Design review of an antibody Fv against a tail assembly protein

The target is a tail assembly protein, or possibly one domain of it. Its site is mostly helical: the Fv's light chain faces the N-terminal stretch, and its heavy chain faces helices further along.

Target: MATFTLEKLREAADKKYAPTVIEAGDDSFTLQNLLRMEDSRRKRVSKLLEKADALSDEKEASTDFDATVKIFREIVVEAEANGRGKELVELVNDDAVLIDVVTAWLEASQAGEV

Starting Fv: VH: EVQLQQSGPELVQPGASVKISCKTSGYYLRFGTVHWVKQSHGKSLEWIGGINLFYGTTSYKQSFKDKATLTVDKSSSTAYMELNSLTSEDSAVYYCATIKQPYWGQGTLVTVSA VL: DILLTQSPAILSVSPGERVSFSCRASQSIDLDLHWFQQRINGSPRLLIEYVVLLNSGIPSRFSGSGSGTDFTLTINSVESEDIADYYCQQRKSKSPTFGSGTKLEIK

In silico complex, binder last:
Amino acid sequence: MATFTLEKLREAADKKYAPTVIEAGDDSFTLQNLLRMEDSRRKRVSKLLEKADALSDEKEASTDFDATVKIFREIVVEAEANGRGKELVELVNDDAVLIDVVTAWLEASQAGEV
Amino acid sequence: EVQLQQSGPELVQPGASVKISCKTSGYYLRFGTVHWVKQSHGKSLEWIGGINLFYGTTSYKQSFKDKATLTVDKSSSTAYMELNSLTSEDSAVYYCATIKQPYWGQGTLVTVSA
Amino acid sequence: DILLTQSPAILSVSPGERVSFSCRASQSIDLDLHWFQQRINGSPRLLIEYVVLLNSGIPSRFSGSGSGTDFTLTINSVESEDIADYYCQQRKSKSPTFGSGTKLEIK
Repeated sequence: MATFTLEKLREAADKKYAPTVIEAGDDSFTLQNLLRMEDSRRKRVSKLLEKADALSDEKEASTDFDATVKIFREIVVEAEANGRGKELVELVNDDAVLIDVVTAWLEASQAGEV
Repeated sequence: EVQLQQSGPELVQPGASVKISCKTSGYYLRFGTVHWVKQSHGKSLEWIGGINLFYGTTSYKQSFKDKATLTVDKSSSTAYMELNSLTSEDSAVYYCATIKQPYWGQGTLVTVSA
Repeated sequence: DILLTQSPAILSVSPGERVSFSCRASQSIDLDLHWFQQRINGSPRLLIEYVVLLNSGIPSRFSGSGSGTDFTLTINSVESEDIADYYCQQRKSKSPTFGSGTKLEIK
């Protein structure tokens, strides 16, 4: 029988569910791991991800890009830990960079487990 | 639900090329990374490389840079690996996987024989 | 590349026995050590993430320990369905690597 300390379990969980941190000069923004978000927010983000996936099934590329960017802005607003998501979206001010940010967050969040 | 479905087994001659596919489904995989892993008979697992399904950016283990080429078809969420200049040393089962997540394809057997 | 060395290559035990698998890393990988099971003709199956976190659906007889360079997977009471190959994996580096594997046999 293995014995775990609570500290070891917490340390492992913190690595598995680490947030995604975006540094901008002296500012820092924290996108919560999807599985660490409050339940109602997590459900809203999950629906947004389902919507994004449905767009790719229909696929005209330019329509998919604009619609994906809109959904990704909403995801950033929901995921930012300190209510500064809109500020981050404005600061990024580049649709390709926004997609990079959300993609990094999706990979870190293991989003398929939601 | 997340699924990775690979193309069927290949029997090829030395010197030929082979291209195997990994069809992904699940809304988060559109934006994530698919990894490829080689397993020779009776041997361990060896990471080949990975490709981001949205951007098509790749990373490779150095020993596979001249052997494998990873591509993606974004509209079908299908990752591909092409192995060139096949020798008997390339005979193996090849897996696609989302290594940070617990999802693996069923494997594709490649047999290189004269 | 970070080398993972697994020992022994083969473990042969009786049902109900406790068994431990060793994985040693060539440099510190902190807690970025993960364990996989592969039954004959099957794909790898994730057992444990980050040394100690049991994956969903994995029986509680499986556990992990260690940190830094020395890691252990333990099956407290081996069952016949545990016949498989076991691999450790590190994800500390951007080039993930797997150990050489340990085969579990049941007498």

All structures and outcomes here are model predictions, unverified by experiment. Numbering runs sequentially along each chain rather than by an antibody scheme. Residues without a chain label belong to the target. Each candidate is made from the working design, the best so far, and compared with it.

1. Heavy-chain Y27I replaces a tyrosine that lies against Leu49 and Asp53 and hydrogen-bonds to the Ala111 backbone. Light-chain Y50D replaces one covering Ala12, Lys15 and Lys16. Predicted binding is judged far worse. The model cannot place the Fv reliably, so the cause is unclear, though losing two interface rings is a plausible one.

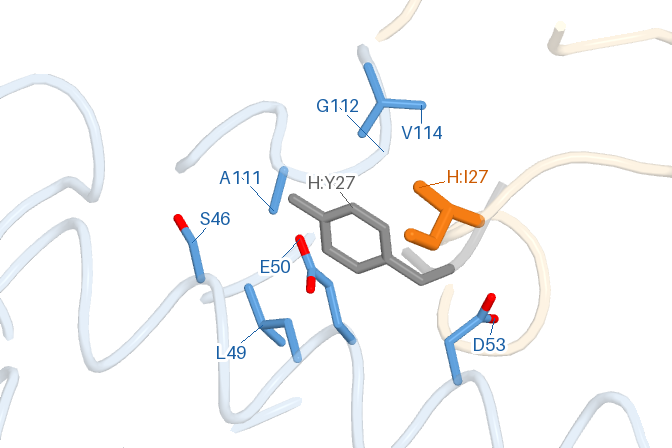
Heavy-chain Y27I near Leu49, Asp53 and Ala111, with the old side chain gray, the new one orange and target residues blue. Throughout, dashed lines are the polar contacts of just the one model drawn; the text goes by what most predictions agree on, which may be fewer bonds.

2. Heavy-chain G26A and N52R change residues that graze Asp53 and the Thr103/Glu107 pair, respectively. Light-chain V52G removes a valine nestled against Phe4, Lys8 and Leu9. With these mutations, the modelled complex weakens. The arginine forms a salt bridge with Asp100, but the glycine only brushes Phe4 and Leu9. Lost hydrophobic contact may outweigh the new charge pair.

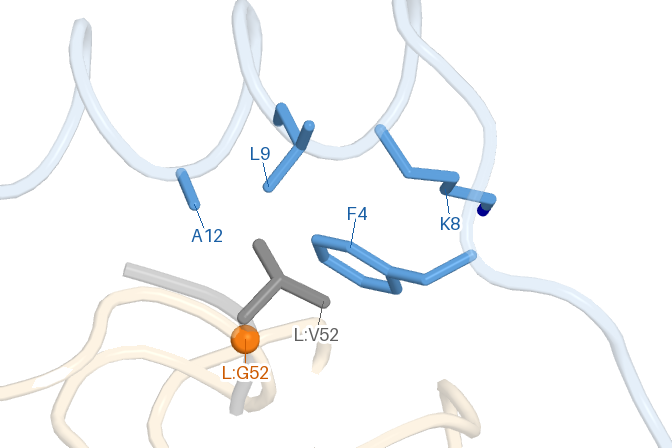
Light-chain V52G beside Phe4, Lys8 and Leu9.

3. Light-chain D30N neutralizes an aspartate that pairs with Lys15 but sits near the like-charged Glu11. Light-chain Y50M replaces the ring over Ala12, Lys15 and Lys16. Predicted binding is impaired. Methionine keeps the ring's partners, while asparagine gives up the salt bridge, making the missing charge a likely contributor.

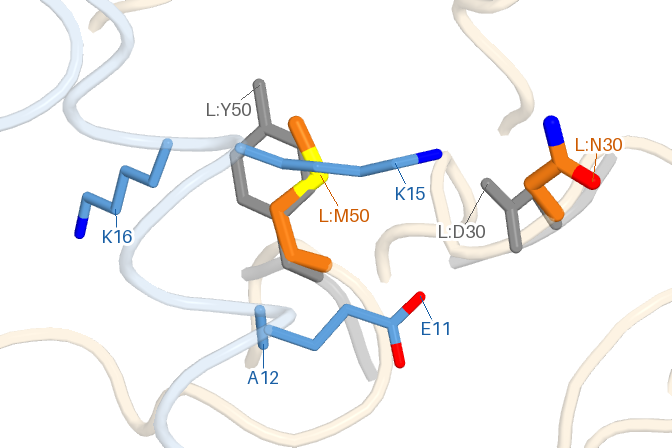
Light-chain Y50M and D30N beside Glu11, Ala12, Lys15 and Lys16.

4. Heavy-chain F54L alters a contact with Ile99, while light-chain Y50D and L53Q alter residues resting on Ala12 and Lys16. Computed binding is judged far worse. No dependable pose emerges. Light-chain Y50D is common to both such cases, suggesting that a short carboxylate cannot replace a ring lying on alanine and the lysines' hydrocarbon stems.

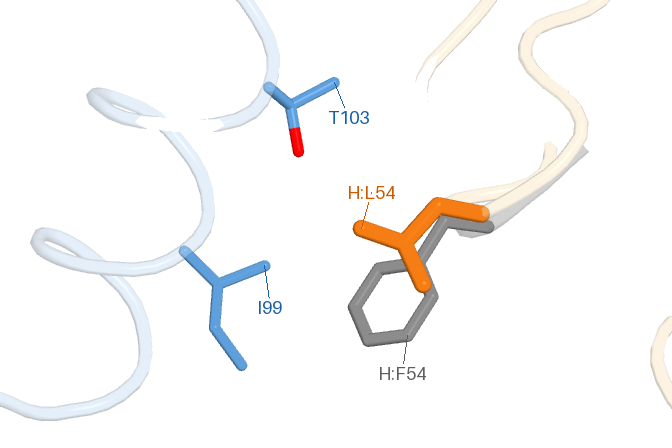
Heavy-chain F54L near Ile99 and Thr103, with the variant laid onto the earlier design's pose.

5. Heavy-chain Y27F takes the hydroxyl from the tyrosine touching Leu49, Asp53 and Ala111. Light-chain D30E lengthens the acid paired with Lys15. The complex is predicted to hold about as before, and the working design stays. Phenylalanine lies against Glu50 instead, and glutamate keeps the salt bridge without crowding Glu11. The tyrosine's hydrogen bond appears dispensable.

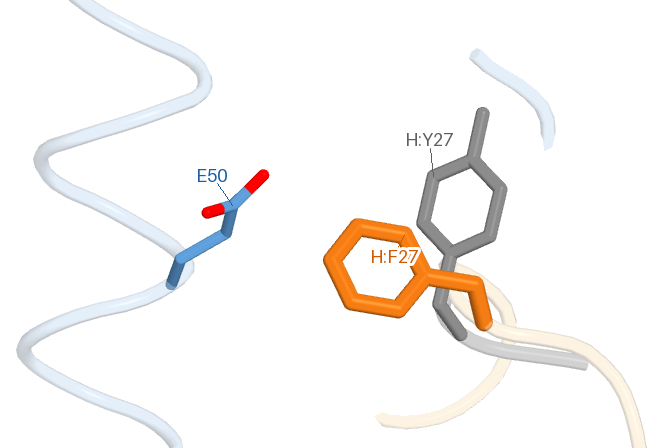
Heavy-chain Y27F beside Glu50, with the old binder laid onto the new pose.

6. Heavy-chain R30S shortens an arginine hydrogen-bonded to Ser56. Light-chain L31I reshapes a leucine touching Glu11, Ala12 and Lys15. Expected binding is essentially unchanged, and neither mutation is kept. Serine hydrogen-bonds to Asp53 and Ser56, and isoleucine retains the leucine's partners, so each seems an adequate substitute.

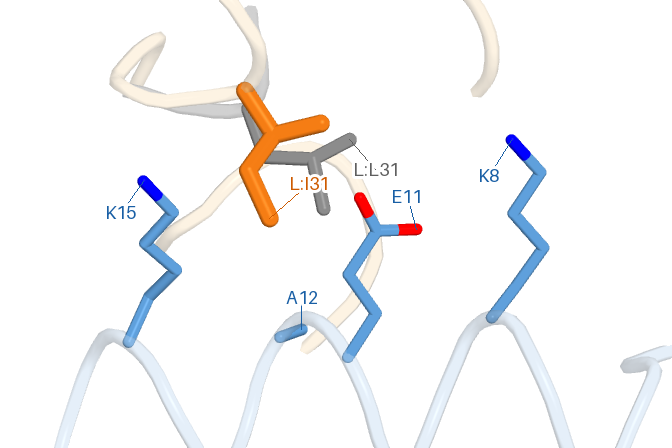
Light-chain L31I beside Glu11, Ala12 and Lys15.

7. Light-chain D30E again lengthens the partner of Lys15, and light-chain V52L enlarges the valine on Phe4, Lys8 and Leu9. Predicted binding is judged about equivalent, so the working design stands. The salt bridge persists, and leucine additionally reaches Ala12. Valine probably already covers this hydrophobic patch well enough.

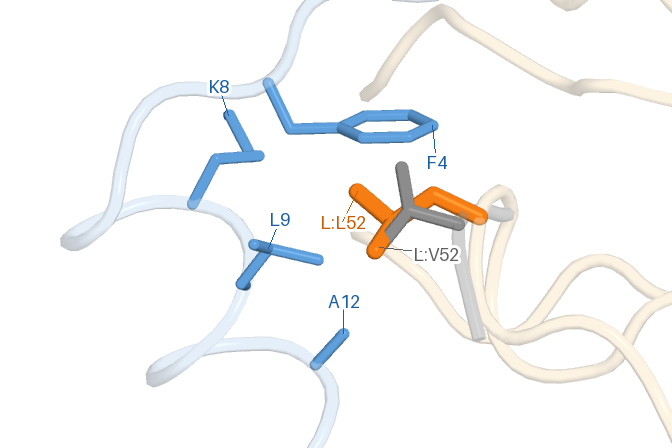
Light-chain V52L among Phe4, Lys8, Leu9 and Ala12.

8. Heavy-chain F54Y adds a hydroxyl to the ring on Ile99, and heavy-chain Q101H changes a residue with no lasting target contact. Light-chain L31Y replaces the leucine on Glu11, Ala12 and Lys15. In the model, the complex weakens. The tyrosines hydrogen-bond to Thr68 and Glu11, respectively, but light-chain Val52 loses Lys8. The added bulk may disturb neighboring packing.

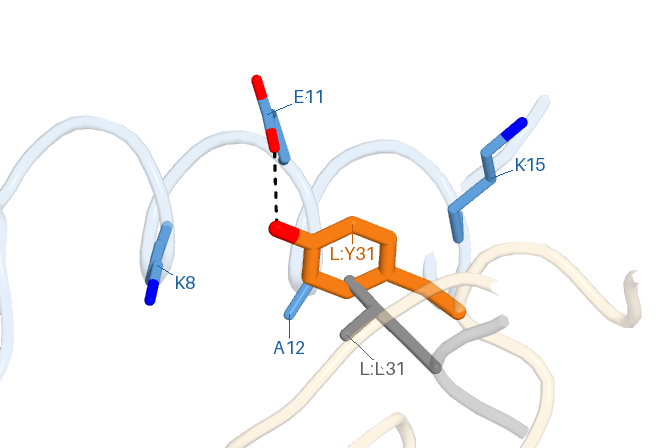
Light-chain L31Y near Lys8, Glu11, Ala12 and Lys15.

9. Heavy-chain G32L adds a side chain where glycine only grazes Glu107. Light-chain K92Y changes a residue with no stable target contact. Predicted binding is improved, and this becomes the working design. Leucine settles against Leu106 and Glu107, and heavy-chain Arg30 gains a hydrogen bond to the Ala52 backbone. The tyrosine stays off the target, so filling space beside Leu106 is the likelier explanation, though neither mutation is tested alone.

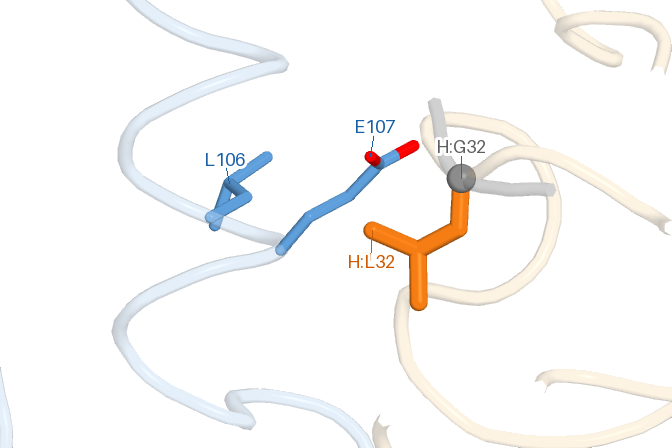
Heavy-chain G32L beside Leu106 and Glu107.

10. Heavy-chain R30G removes an arginine now engaging Ala52, Asp53 and Ser56. Heavy-chain F54T and Y55N replace rings touching Ile99, the first also touching Thr68. Computed binding is judged roughly equivalent, and nothing is carried forward. Glycine makes no lasting contact, threonine keeps Ile99, and asparagine hydrogen-bonds to Asp100. That bond and a new one from the heavy-chain Tyr28 backbone to Asp53 may offset the losses.

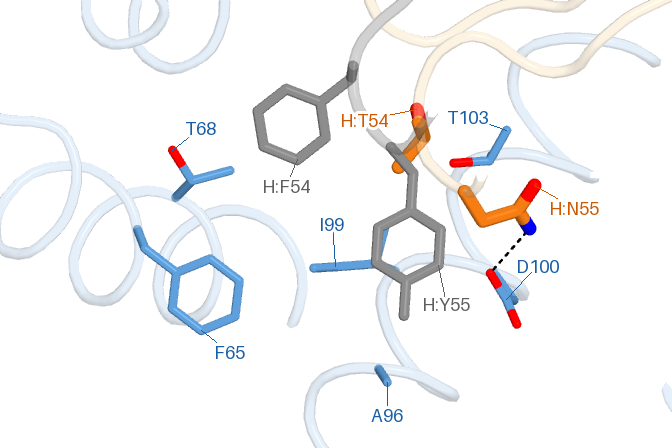
Heavy-chain Y55N and F54T near Thr68, Ile99 and Asp100.

11. Heavy-chain Y55T shrinks a tyrosine resting on Ile99, and light-chain K94S replaces a lysine with no regular target partner. With this pair, the modelled complex strengthens, and both join the working design. Threonine only skims Ile99, Asp100 and Thr103, serine stays off the target, and light-chain Leu31 picks up Ala12. These contacts do not readily explain the gain.

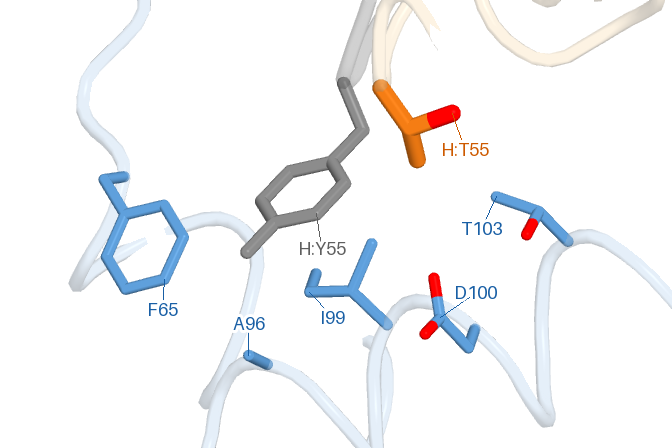
Heavy-chain Y55T near Ile99, Asp100 and Thr103.

12. Heavy-chain N52L replaces an asparagine at the edge of Thr103, and heavy-chain F54T removes the ring on Thr68 and Ile99. Predicted binding is severely impaired. Leucine presses on Thr103, threonine loses contact, and the pose shifts, pulling heavy-chain Arg30 from Ala52 and Ser56. Since candidate 10 tolerates the threonine, suspicion falls on the leucine, although the backgrounds differ.

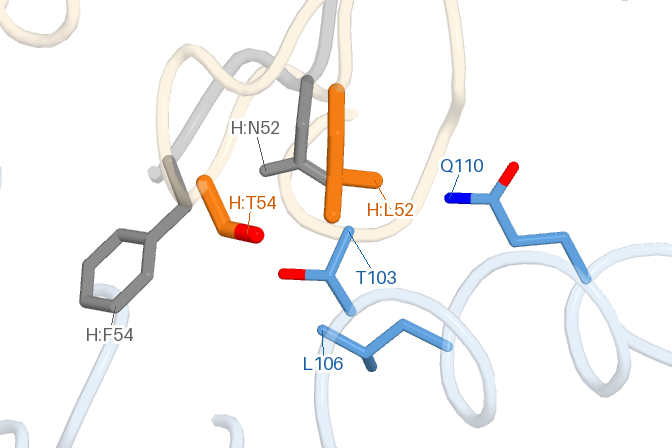
Heavy-chain F54T and N52L near Thr103 and Leu106, with the old binder laid onto the new pose.

13. Light-chain D30E, L31Q and Y50F change, in turn, the acid paired with Lys15, the leucine on Glu11 and Ala12, and the ring over Ala12, Lys15 and Lys16. Expected binding is judged about the same, and the working design stays. Glutamine makes only glancing contact, but the salt bridge and ring packing survive. The ring seems to matter more than its hydroxyl.

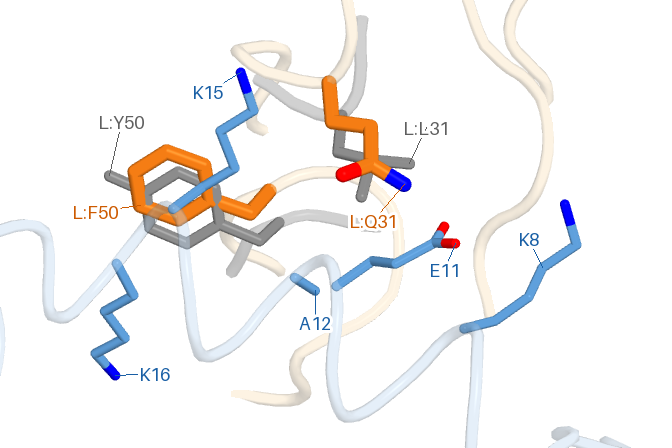
Light-chain Y50F and L31Q near Glu11, Ala12, Lys15 and Lys16.

14. Heavy-chain R30F replaces the arginine engaging Ala52, Asp53 and Ser56, and heavy-chain N52E the asparagine near Thr103. Light-chain D30Y replaces the partner of Lys15. Together they weaken the predicted complex greatly. Phenylalanine retains only Ser56, tyrosine loses contact, and glutamate sits close to Asp100. Charge repulsion probably compounds the loss of salt bridges to Asp53 and Lys15.

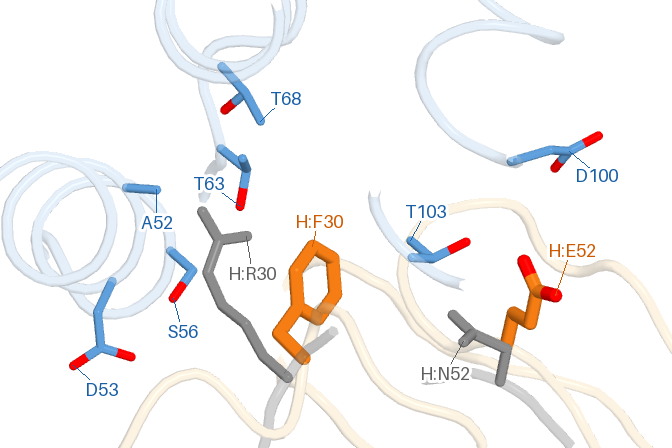
Heavy-chain R30F and N52E near Asp53, Ser56, Asp100 and Thr103.

15. Heavy-chain Y27H changes a tyrosine that now only brushes Asp53. Heavy-chain L29I and light-chain I29V alter residues with no consistent target contact. Computed binding is improved, and all three enter the working design. Their own contacts hardly change, but heavy-chain Tyr28 gains packing against Asp53, and light-chain Leu31 trades Ala12 for Lys15. The benefit may come indirectly, through loop shape.

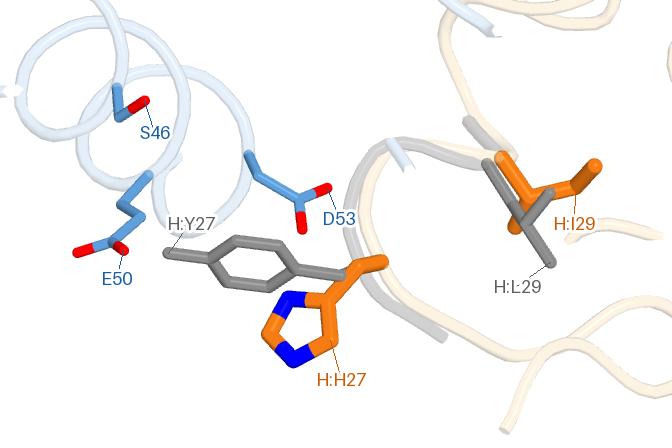
Heavy-chain Y27H and L29I near Ser46, Glu50 and Asp53.

16. Heavy-chain R30K replaces an arginine now salt-bridged to Asp53 and Asp64. Heavy-chain F31N replaces a ring set among Ala52, Asp53, Thr68, Phe72 and Leu106, and light-chain L53Y enlarges a leucine on Ala12 and Lys16. Predicted binding is judged far worse. The pose shifts: lysine moves to Gly112 and asparagine loses contact, although tyrosine adds Ala13 and a hydrogen bond to the Leu9 backbone. Emptying the ring's largely hydrophobic pocket is a likely cause.

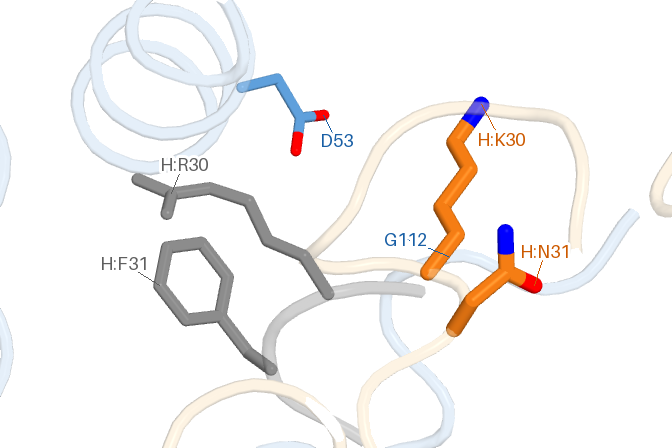
Heavy-chain R30K and F31N with Asp53 and Gly112, the old binder laid onto the new pose.

17. Heavy-chain R30Q neutralizes that same arginine, and heavy-chain F54W enlarges the ring on Thr68 and Ile99. Light-chain L31F replaces the leucine on Glu11 and Lys15. The modelled complex weakens. Glutamine hydrogen-bonds to Asp53 and Ser56, tryptophan adds Phe65 and Phe72, and phenylalanine adds Ala12. However, the arginine's salt bridges disappear, as does the heavy-chain Tyr28 bond to Asp53. As in candidate 8, larger rings may fit less well despite touching more.

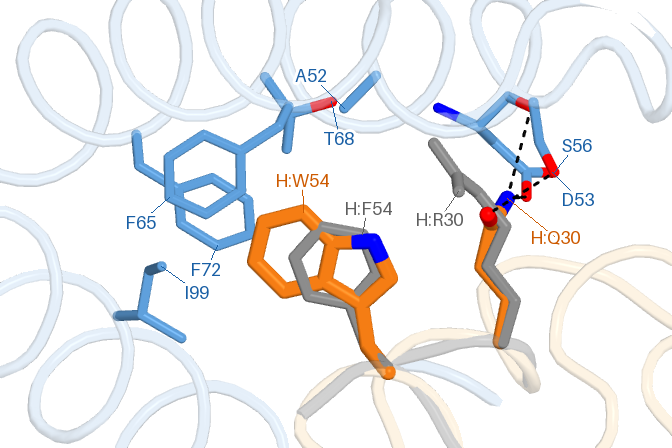
Heavy-chain R30Q and F54W near Asp53, Ser56, Phe65, Thr68, Phe72 and Ile99.

The best design is candidate 15, which is predicted to bind far better than the start, with a confidently modelled interface. It carries heavy-chain Y27H, L29I, G32L and Y55T, and light-chain I29V, K92Y and K94S.

Final Fv: VH: EVQLQQSGPELVQPGASVKISCKTSGHYIRFLTVHWVKQSHGKSLEWIGGINLFTGTTSYKQSFKDKATLTVDKSSSTAYMELNSLTSEDSAVYYCATIKQPYWGQGTLVTVSA VL: DILLTQSPAILSVSPGERVSFSCRASQSVDLDLHWFQQRINGSPRLLIEYVVLLNSGIPSRFSGSGSGTDFTLTINSVESEDIADYYCQQRYSSSPTFGSGTKLEIK

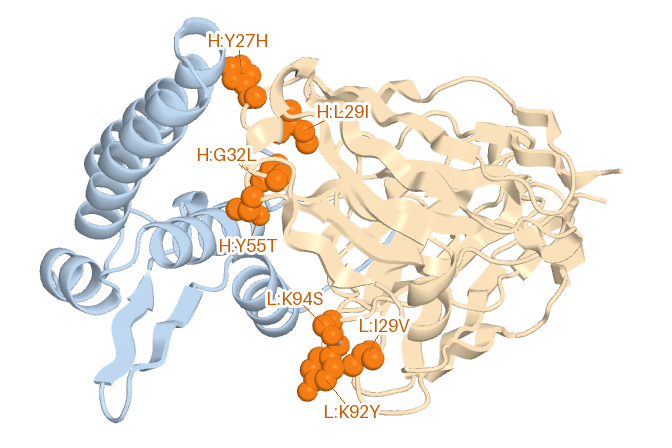
The whole final complex, with the target pale blue, the binder pale orange and side chains that differ from the start as orange spheres.

On the heavy-chain side, the predictions favor hydrophobic side chains around Phe72 and Leu106, supplied by heavy-chain Phe31 and Leu32. Heavy-chain Tyr28 covers Leu49, Glu50 and Asp53, Phe54 of the same chain covers Thr68 and Ile99, and its Thr33 and Asn52 hydrogen-bond to Glu107. That small, neutral asparagine is worth keeping, since every candidate replacing it fares worse. Heavy-chain Arg30 suits Asp53 and Asp64, though earlier designs tolerate serine or glycine there.

On the light-chain side, the predictions favor acids facing Lys15 and Lys16: aspartate or glutamate at light-chain position 30, and the untested light-chain Glu49. They also favor an aromatic ring at light-chain position 50, valine or leucine at light-chain position 52 against Phe4 and Leu9, and retaining light-chain Leu53 over Ala12.

The changes to avoid are an acid beside Asp100, small polar replacements for heavy-chain Phe31 or light-chain Tyr50, rings at light-chain position 31, and larger rings at heavy-chain position 54. Every candidate combines mutations, so these preferences remain inferences, and added contacts alone are a poor guide to predicted binding.